User: The target is a DUF4844 domain-containing protein from Pseudoalteromonas, possibly a single domain of it: MYDPLEDIIDQKLDVSDETVRSLISLSKGDLFSDLPGEIPGEKEMLIEHFQTVIDAIIQGIVANPSKLWVFTIIQTALIEIDGEDTETKEHFGDHIEMIMDVLSIESSDGLLGHYL

The starting minibinder is: MSEEEHPEKLKEMRKLLRELSPKMDEVVEKYVDEPEEVAKKELEELIEEYPELIDFFGPAFGILLLSIGIYRLRKKRKAKAAAKN

Structure prediction before any mutation:
Amino acid sequence: MYDPLEDIIDQKLDVSDETVRSLISLSKGDLFSDLPGEIPGEKEMLIEHFQTVIDAIIQGIVANPSKLWVFTIIQTALIEIDGEDTETKEHFGDHIEMIMDVLSIESSDGLLGHYL
Amino acid sequence: MSEEEHPEKLKEMRKLLRELSPKMDEVVEKYVDEPEEVAKKELEELIEEYPELIDFFGPAFGILLLSIGIYRLRKKRKAKAAAKN
Repeated sequence: MYDPLEDIIDQKLDVSDETVRSLISLSKGDLFSDLPGEIPGEKEMLIEHFQTVIDAIIQGIVANPSKLWVFTIIQTALIEIDGEDTETKEHFGDHIEMIMDVLSIESSDGLLGHYL
Repeated sequence: MSEEEHPEKLKEMRKLLRELSPKMDEVVEKYVDEPEEVAKKELEELIEEYPELIDFFGPAFGILLLSIGIYRLRKKRKAKAAAKN
């Protein structure tokens, strides 16, 4: 069974107090604002799913400043998104990229492309 | 920070996640027609069988694992409802 995490090149992340504050700000932001909420409850479920991802990262990132650690958490959530429509995948990917931007991660080394 | 053995520990955690995932699917399948709170309790009990994951990733990861189980449950229910039509 192919696991795309095996292609991730690990990287030590520079995690400061500002980094953690930025992740917290992201988690409290207007998540998925551009996604139509046409089907009741589906957008809310996606927001909650993303929030559990970022909360897990926030809790452990200072102790685990590792790209591979971060993407192990992200992959766990990406499996559930793999079956969604294109618009949902694009918006979820955009928000994962916001996490990557806060952490100064330039590439997912193919992880996002595999699932989204 | 601290993780000189980080890649080997992550490999170990990934093996546990691969083991856990189909067990979540079994719970989802078994409880798809039950109240969500019943399925949630069963998922919590399953996750508690994997304390190494919580020890390594932290308690918030346990909430993420539970969220994954509920996500699968709701999607399974949606697919079941659609197939009825």

Where do they meet?

Advisor: Every structure and binding outcome here is a computed prediction, with no assay behind it. The binder's fourth helix lies across target helices carrying His49, Thr52, Ile73 and Thr76, with acidic Glu80 and Glu84 at one end. Binder helices 1 and 3 cover the target's Trp69, and helix 1 also reaches its Asp3.

User: Estimate what swapping binder lysine 40 to arginine does.

Advisor: It likely maintains predicted binding. Neither side chain at this helix 2 position steadily touches the target. The starting design remains the current lead, on which each variant is built until one improves on it.

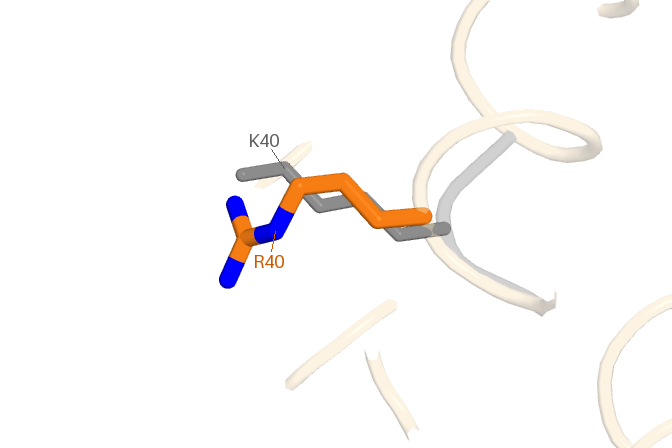
Lysine 40 to arginine, old side chain gray and new orange, with no target residue (otherwise blue) close enough to draw. The close-ups each come from a single predicted structure, whose polar contacts are dashed; the text counts only contacts that most of the models share.

User: What is the expected effect of arginine 14 to phenylalanine?

Advisor: It is expected to diminish binding greatly. On helix 1, arginine forms a salt bridge with target Asp3 and rests against Leu5. Phenylalanine touches both, plus target Gln75, but cannot pair with the charge, which probably explains the drop. Binder Ser67 also loses its hydrogen bond to target His49.

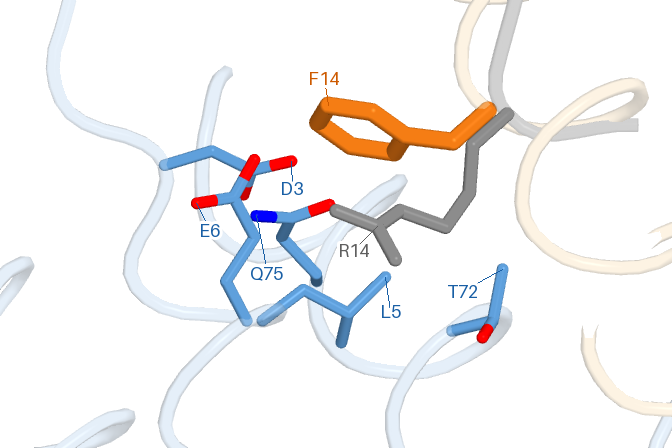
Arginine 14 to phenylalanine, with target Asp3, Leu5 and Gln75.

User: Is leucine 65 to phenylalanine a gain or a loss?

Advisor: Seemingly a loss, as modelled. This helix 4 leucine only grazes target Thr76, and phenylalanine finds no lasting contact. Binder Phe61 comes off target Ile73, so the added bulk may disturb its neighbours.

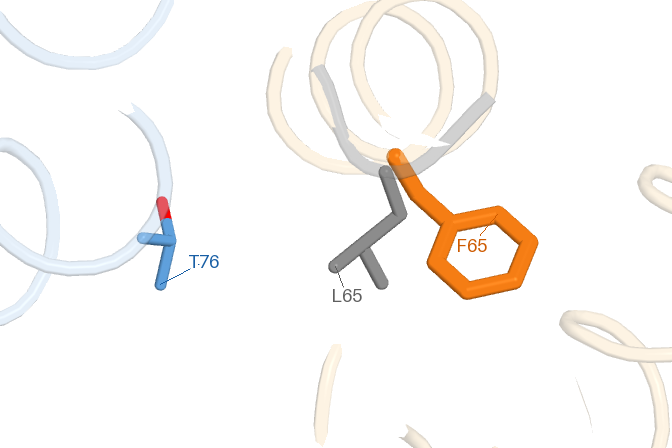
Leucine 65 to phenylalanine, with target Thr76.

User: Does phenylalanine 61 to asparagine improve, impair or maintain binding?

Advisor: It likely impairs predicted binding severely. The helix 4 ring sits against target Ile73, whereas small, polar asparagine holds no steady contact. Binder Leu17 picks up target Thr76, but the bond from binder Ser67 to target His49 goes. This patch appears to need hydrophobic cover.

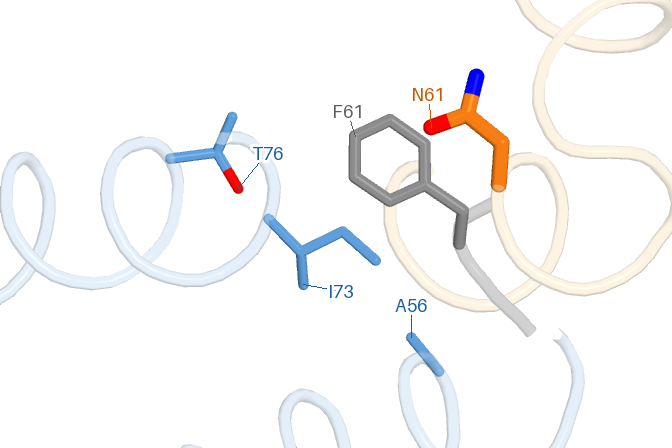
Phenylalanine 61 to asparagine, with target Ala56, Ile73 and Thr76.

User: What should I expect from tyrosine 71 to phenylalanine?

Advisor: It is expected to have little effect, so tyrosine stays. Both rings reach from helix 4 to target Met45, His49 and Glu80. Removing the hydroxyl trades a hydrogen bond to target Glu84 for packing against Ile81 and Glu84, which may roughly compensate.

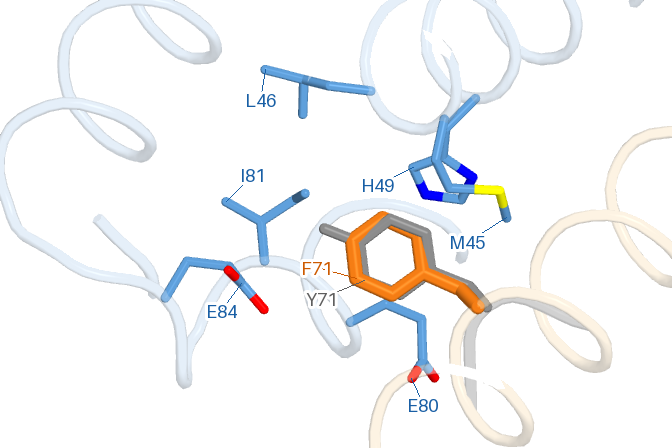
Tyrosine 71 to phenylalanine, with target Met45, His49, Glu80, Ile81 and Glu84.

User: Is arginine 14 to lysine, together with leucine 64 to isoleucine, a gain or a loss?

Advisor: A large predicted loss. Lysine keeps the contacts with target Asp3 and Leu5, while position 64, on helix 4, moves from target Thr52 and Val53 to Ala56 and Ile73. Binder His6 and Phe56 let go of target Trp69. Isoleucine's branching near the backbone may alter the fit, but neither swap can be blamed alone.

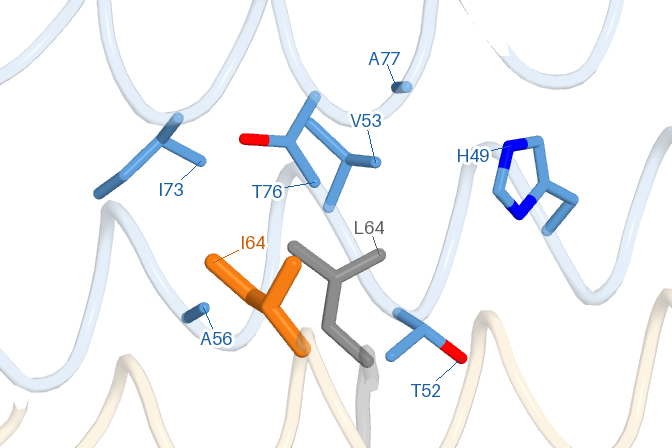
Leucine 64 to isoleucine, with target Thr52, Val53, Ala56 and Ile73.

User: Estimate the effect of leucine 10 to arginine with leucine 64 to isoleucine.

Advisor: The pair likely impairs modelled binding badly. Leu10, on binder helix 1, nestles against target Leu68, Trp69 and Thr72, of which arginine keeps only Leu68. Binder Ile64 retains just target Val53. The binder shifts, losing packing around target Trp69 and the bridge from its own Arg18 to target Asp3. A charge may suit this largely hydrophobic patch poorly, though the swaps' effects cannot be separated.

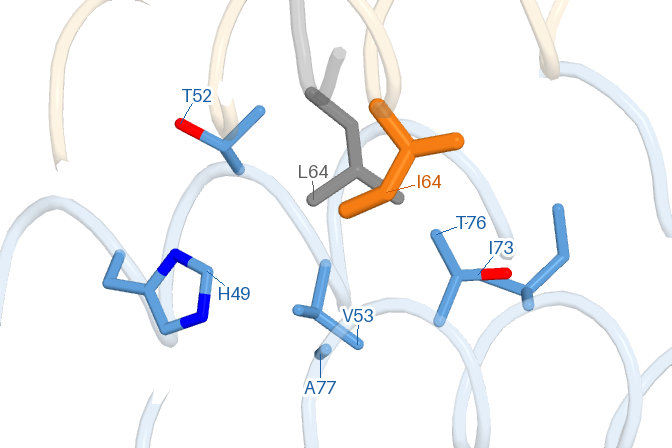
Leucine 64 to isoleucine, with target Thr52, Val53 and Ile73.

User: What is the expected effect of phenylalanine 61 to lysine?

Advisor: It is expected to diminish binding sharply. The variant cannot be placed reliably on the target, so its contacts are unknown. As with asparagine, a polar side chain seems a poor substitute for the ring covering target Ile73.

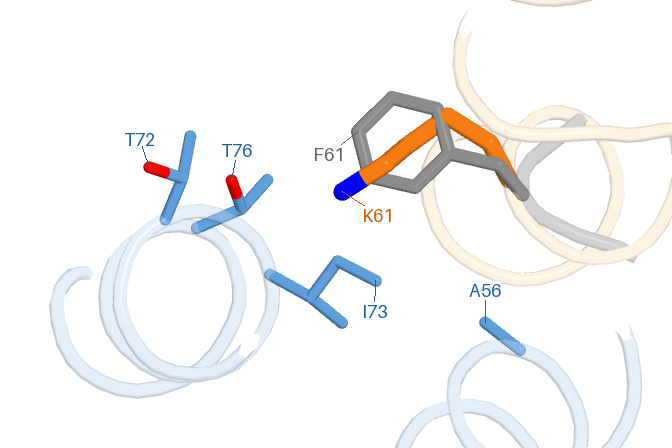
Phenylalanine 61 to lysine, overlaid on the earlier design's pose, with target Ala56, Thr72, Ile73 and Thr76.

User: Is phenylalanine 57 to tyrosine a gain or a loss?

Advisor: Seemingly a loss in predicted binding. Both rings reach from helix 3 to target Trp69, Thr72 and Ile73, so the contacts do not explain it. Partly burying the hydroxyl might carry a cost.

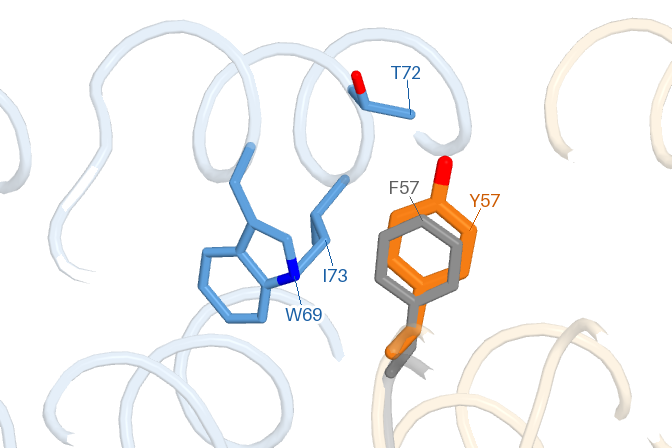
Phenylalanine 57 to tyrosine, with target Trp69, Thr72 and Ile73.

User: Does serine 67 to threonine improve, impair or maintain binding?

Advisor: It likely improves predicted binding, and this variant becomes the current lead. Serine, on helix 4, hydrogen-bonds to target His49 and touches Thr52, while threonine leans against target Glu48 and His49. The extra methyl may give a snugger fit, despite losing that bond and the salt bridge from binder Lys75 to target Glu84.

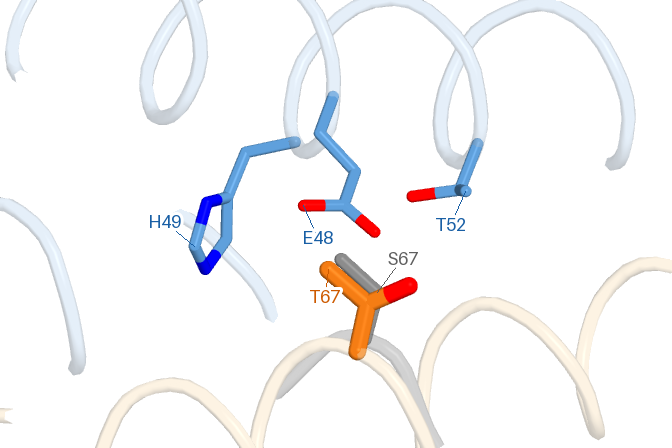
Serine 67 to threonine, with target Glu48, His49 and Thr52.

User: What should I expect from leucine 10 to isoleucine?

Advisor: Binding is expected to stay about level, so leucine remains. Isoleucine gives up target Trp69 but keeps Leu68 and Thr72, suggesting that a similar hydrophobic side chain is tolerated.

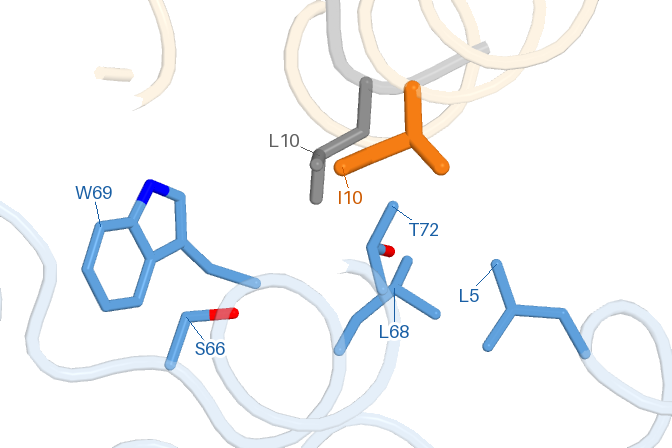
Leucine 10 to isoleucine, with target Leu68, Trp69 and Thr72.

User: Is leucine 20 to valine a gain or a loss?

Advisor: Seemingly a gain, as computed, so Val20 joins Thr67 in the current lead. Neither leucine nor valine at this helix 1 position steadily contacts the target, but binder His6 gains a hydrogen bond to target Asn64. The smaller side chain may let the helix settle differently.

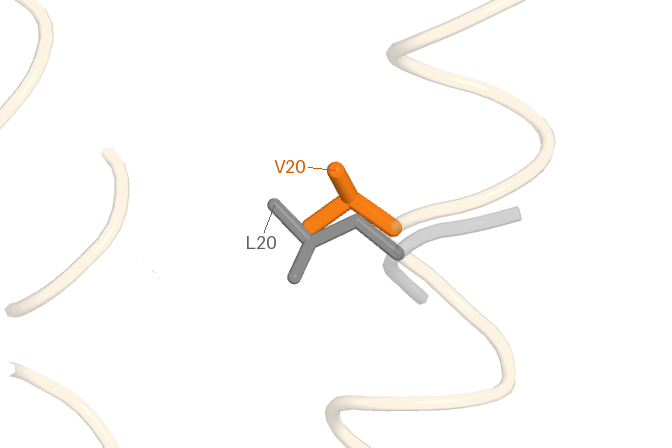
Leucine 20 to valine, with no target residue near enough to show.

User: Estimate the effect of leucine 64 to arginine with isoleucine 68 to alanine.

Advisor: The pair likely improves modelled binding, and both swaps enter the current lead. Leucine lies against target Thr52, Val53 and Thr76. Arginine keeps these, adds target Ala77, and hydrogen-bonds to the target's His49, Thr52 and Thr76 side chains and its His49 and Thr76 backbone.

One helical turn away, alanine keeps isoleucine's contact with target Glu80 but gives up Thr76. Binder Arg74 also gains a salt bridge to target Glu48. Alanine plausibly makes room for arginine to reach polar groups that leucine cannot satisfy, but the credit belongs to the pair.

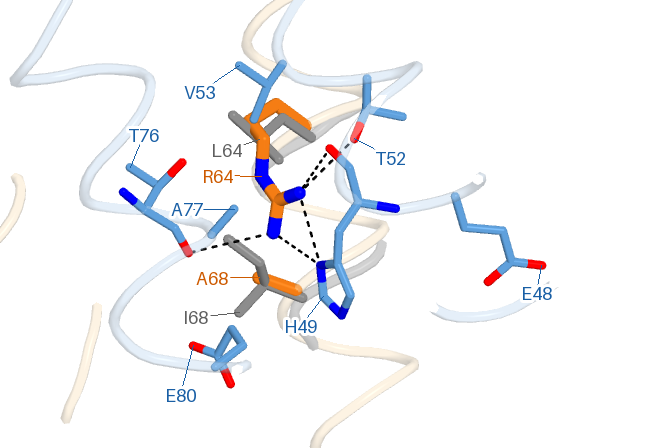
Leucine 64 to arginine and isoleucine 68 to alanine, with target His49, Thr52, Val53, Thr76, Ala77 and Glu80.

User: What is the expected effect of alanine 68 to methionine?

Advisor: It is expected to diminish binding greatly. Alanine touches target Glu80, whereas methionine extends to target His49 and Thr52, both partners of binder Arg64, and may crowd that site. Binder Arg74 loses its bridge to target Glu48, and binder Leu10 leaves target Thr72.

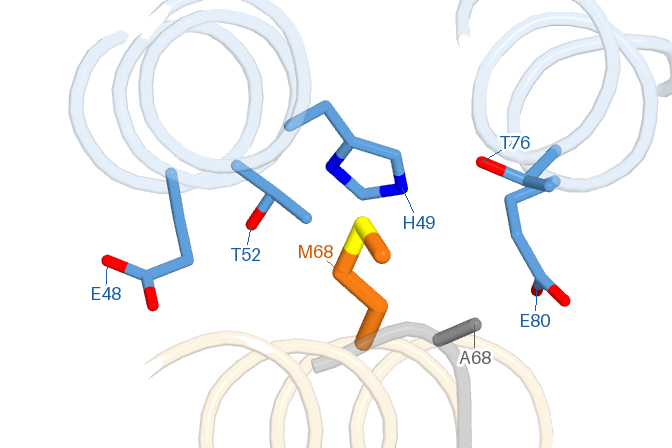
Alanine 68 to methionine, with target His49, Thr52 and Glu80.

User: Is proline 59 to leucine a gain or a loss?

Advisor: Seemingly neither: the prediction is a wash, and proline stays. This helix 4 residue just brushes target Gln59. With leucine there is a backbone hydrogen bond to it, which apparently adds little.

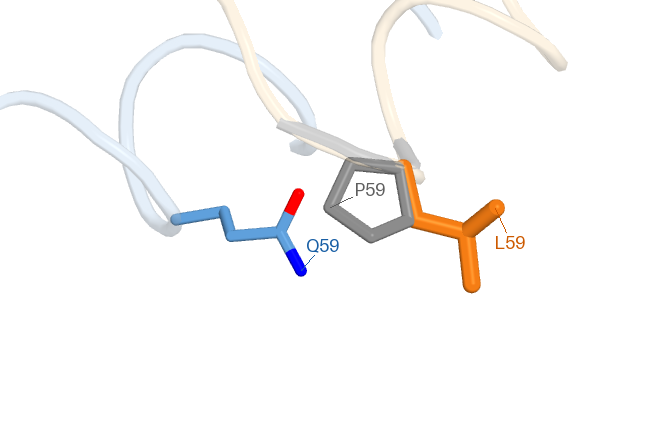
Proline 59 to leucine, with target Gln59.

User: Does arginine 64 to tryptophan improve, impair or maintain binding?

Advisor: It likely impairs predicted binding heavily, so arginine stays. Tryptophan covers the same target surface, extends to Glu80 and hydrogen-bonds to Thr76, but loses the bonds to target His49, Thr52 and the backbone. Bulk seems unable to replace that polar network.

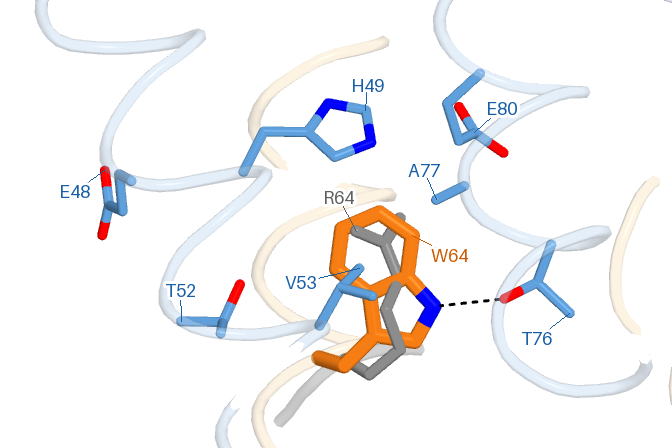
Arginine 64 to tryptophan, with target His49, Thr52, Val53, Thr76 and Glu80.

User: Which design comes out best overall?

Advisor: The one combining serine 67 to threonine, leucine 20 to valine, leucine 64 to arginine and isoleucine 68 to alanine. It is predicted to bind far better than the start, with a confidently modelled interface: MSEEEHPEKLKEMRKLLREVSPKMDEVVEKYVDEPEEVAKKELEELIEEYPELIDFFGPAFGIRLLTAGIYRLRKKRKAKAAAKN

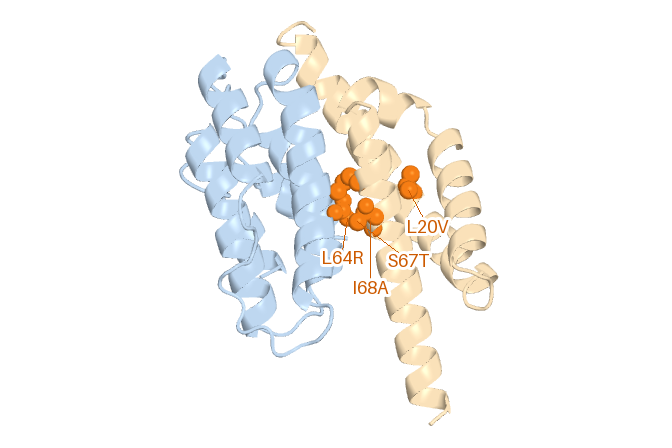
The whole final complex, target pale blue and binder pale orange, with side chains that differ from the start as orange spheres.

User: What does this target want from a binder?

Advisor: The predictions favor hydrophobic cover around target Trp69 and Ile73, supplied by binder Leu10, Phe56, Phe57 and Phe61. They favor positive charges facing the target's acids: binder Arg14 and Arg18 at target Asp3, binder Arg72 at target Glu80, and binder Arg74 at target Glu48. Between target His49, Thr52 and Thr76, they favor a long hydrogen-bond donor, binder Arg64, paired with small Ala68. Binder Thr67 helps nearby and Val20 seems to help indirectly, while position 71 accepts tyrosine or phenylalanine.

On the binder, the predictions argue against polar residues at 61, a hydroxyl on the ring at 57, phenylalanine at 14 or 65, tryptophan at 64, and methionine at 68 beside Arg64. Isoleucine at 64 is also suspect, though it appears only alongside other swaps.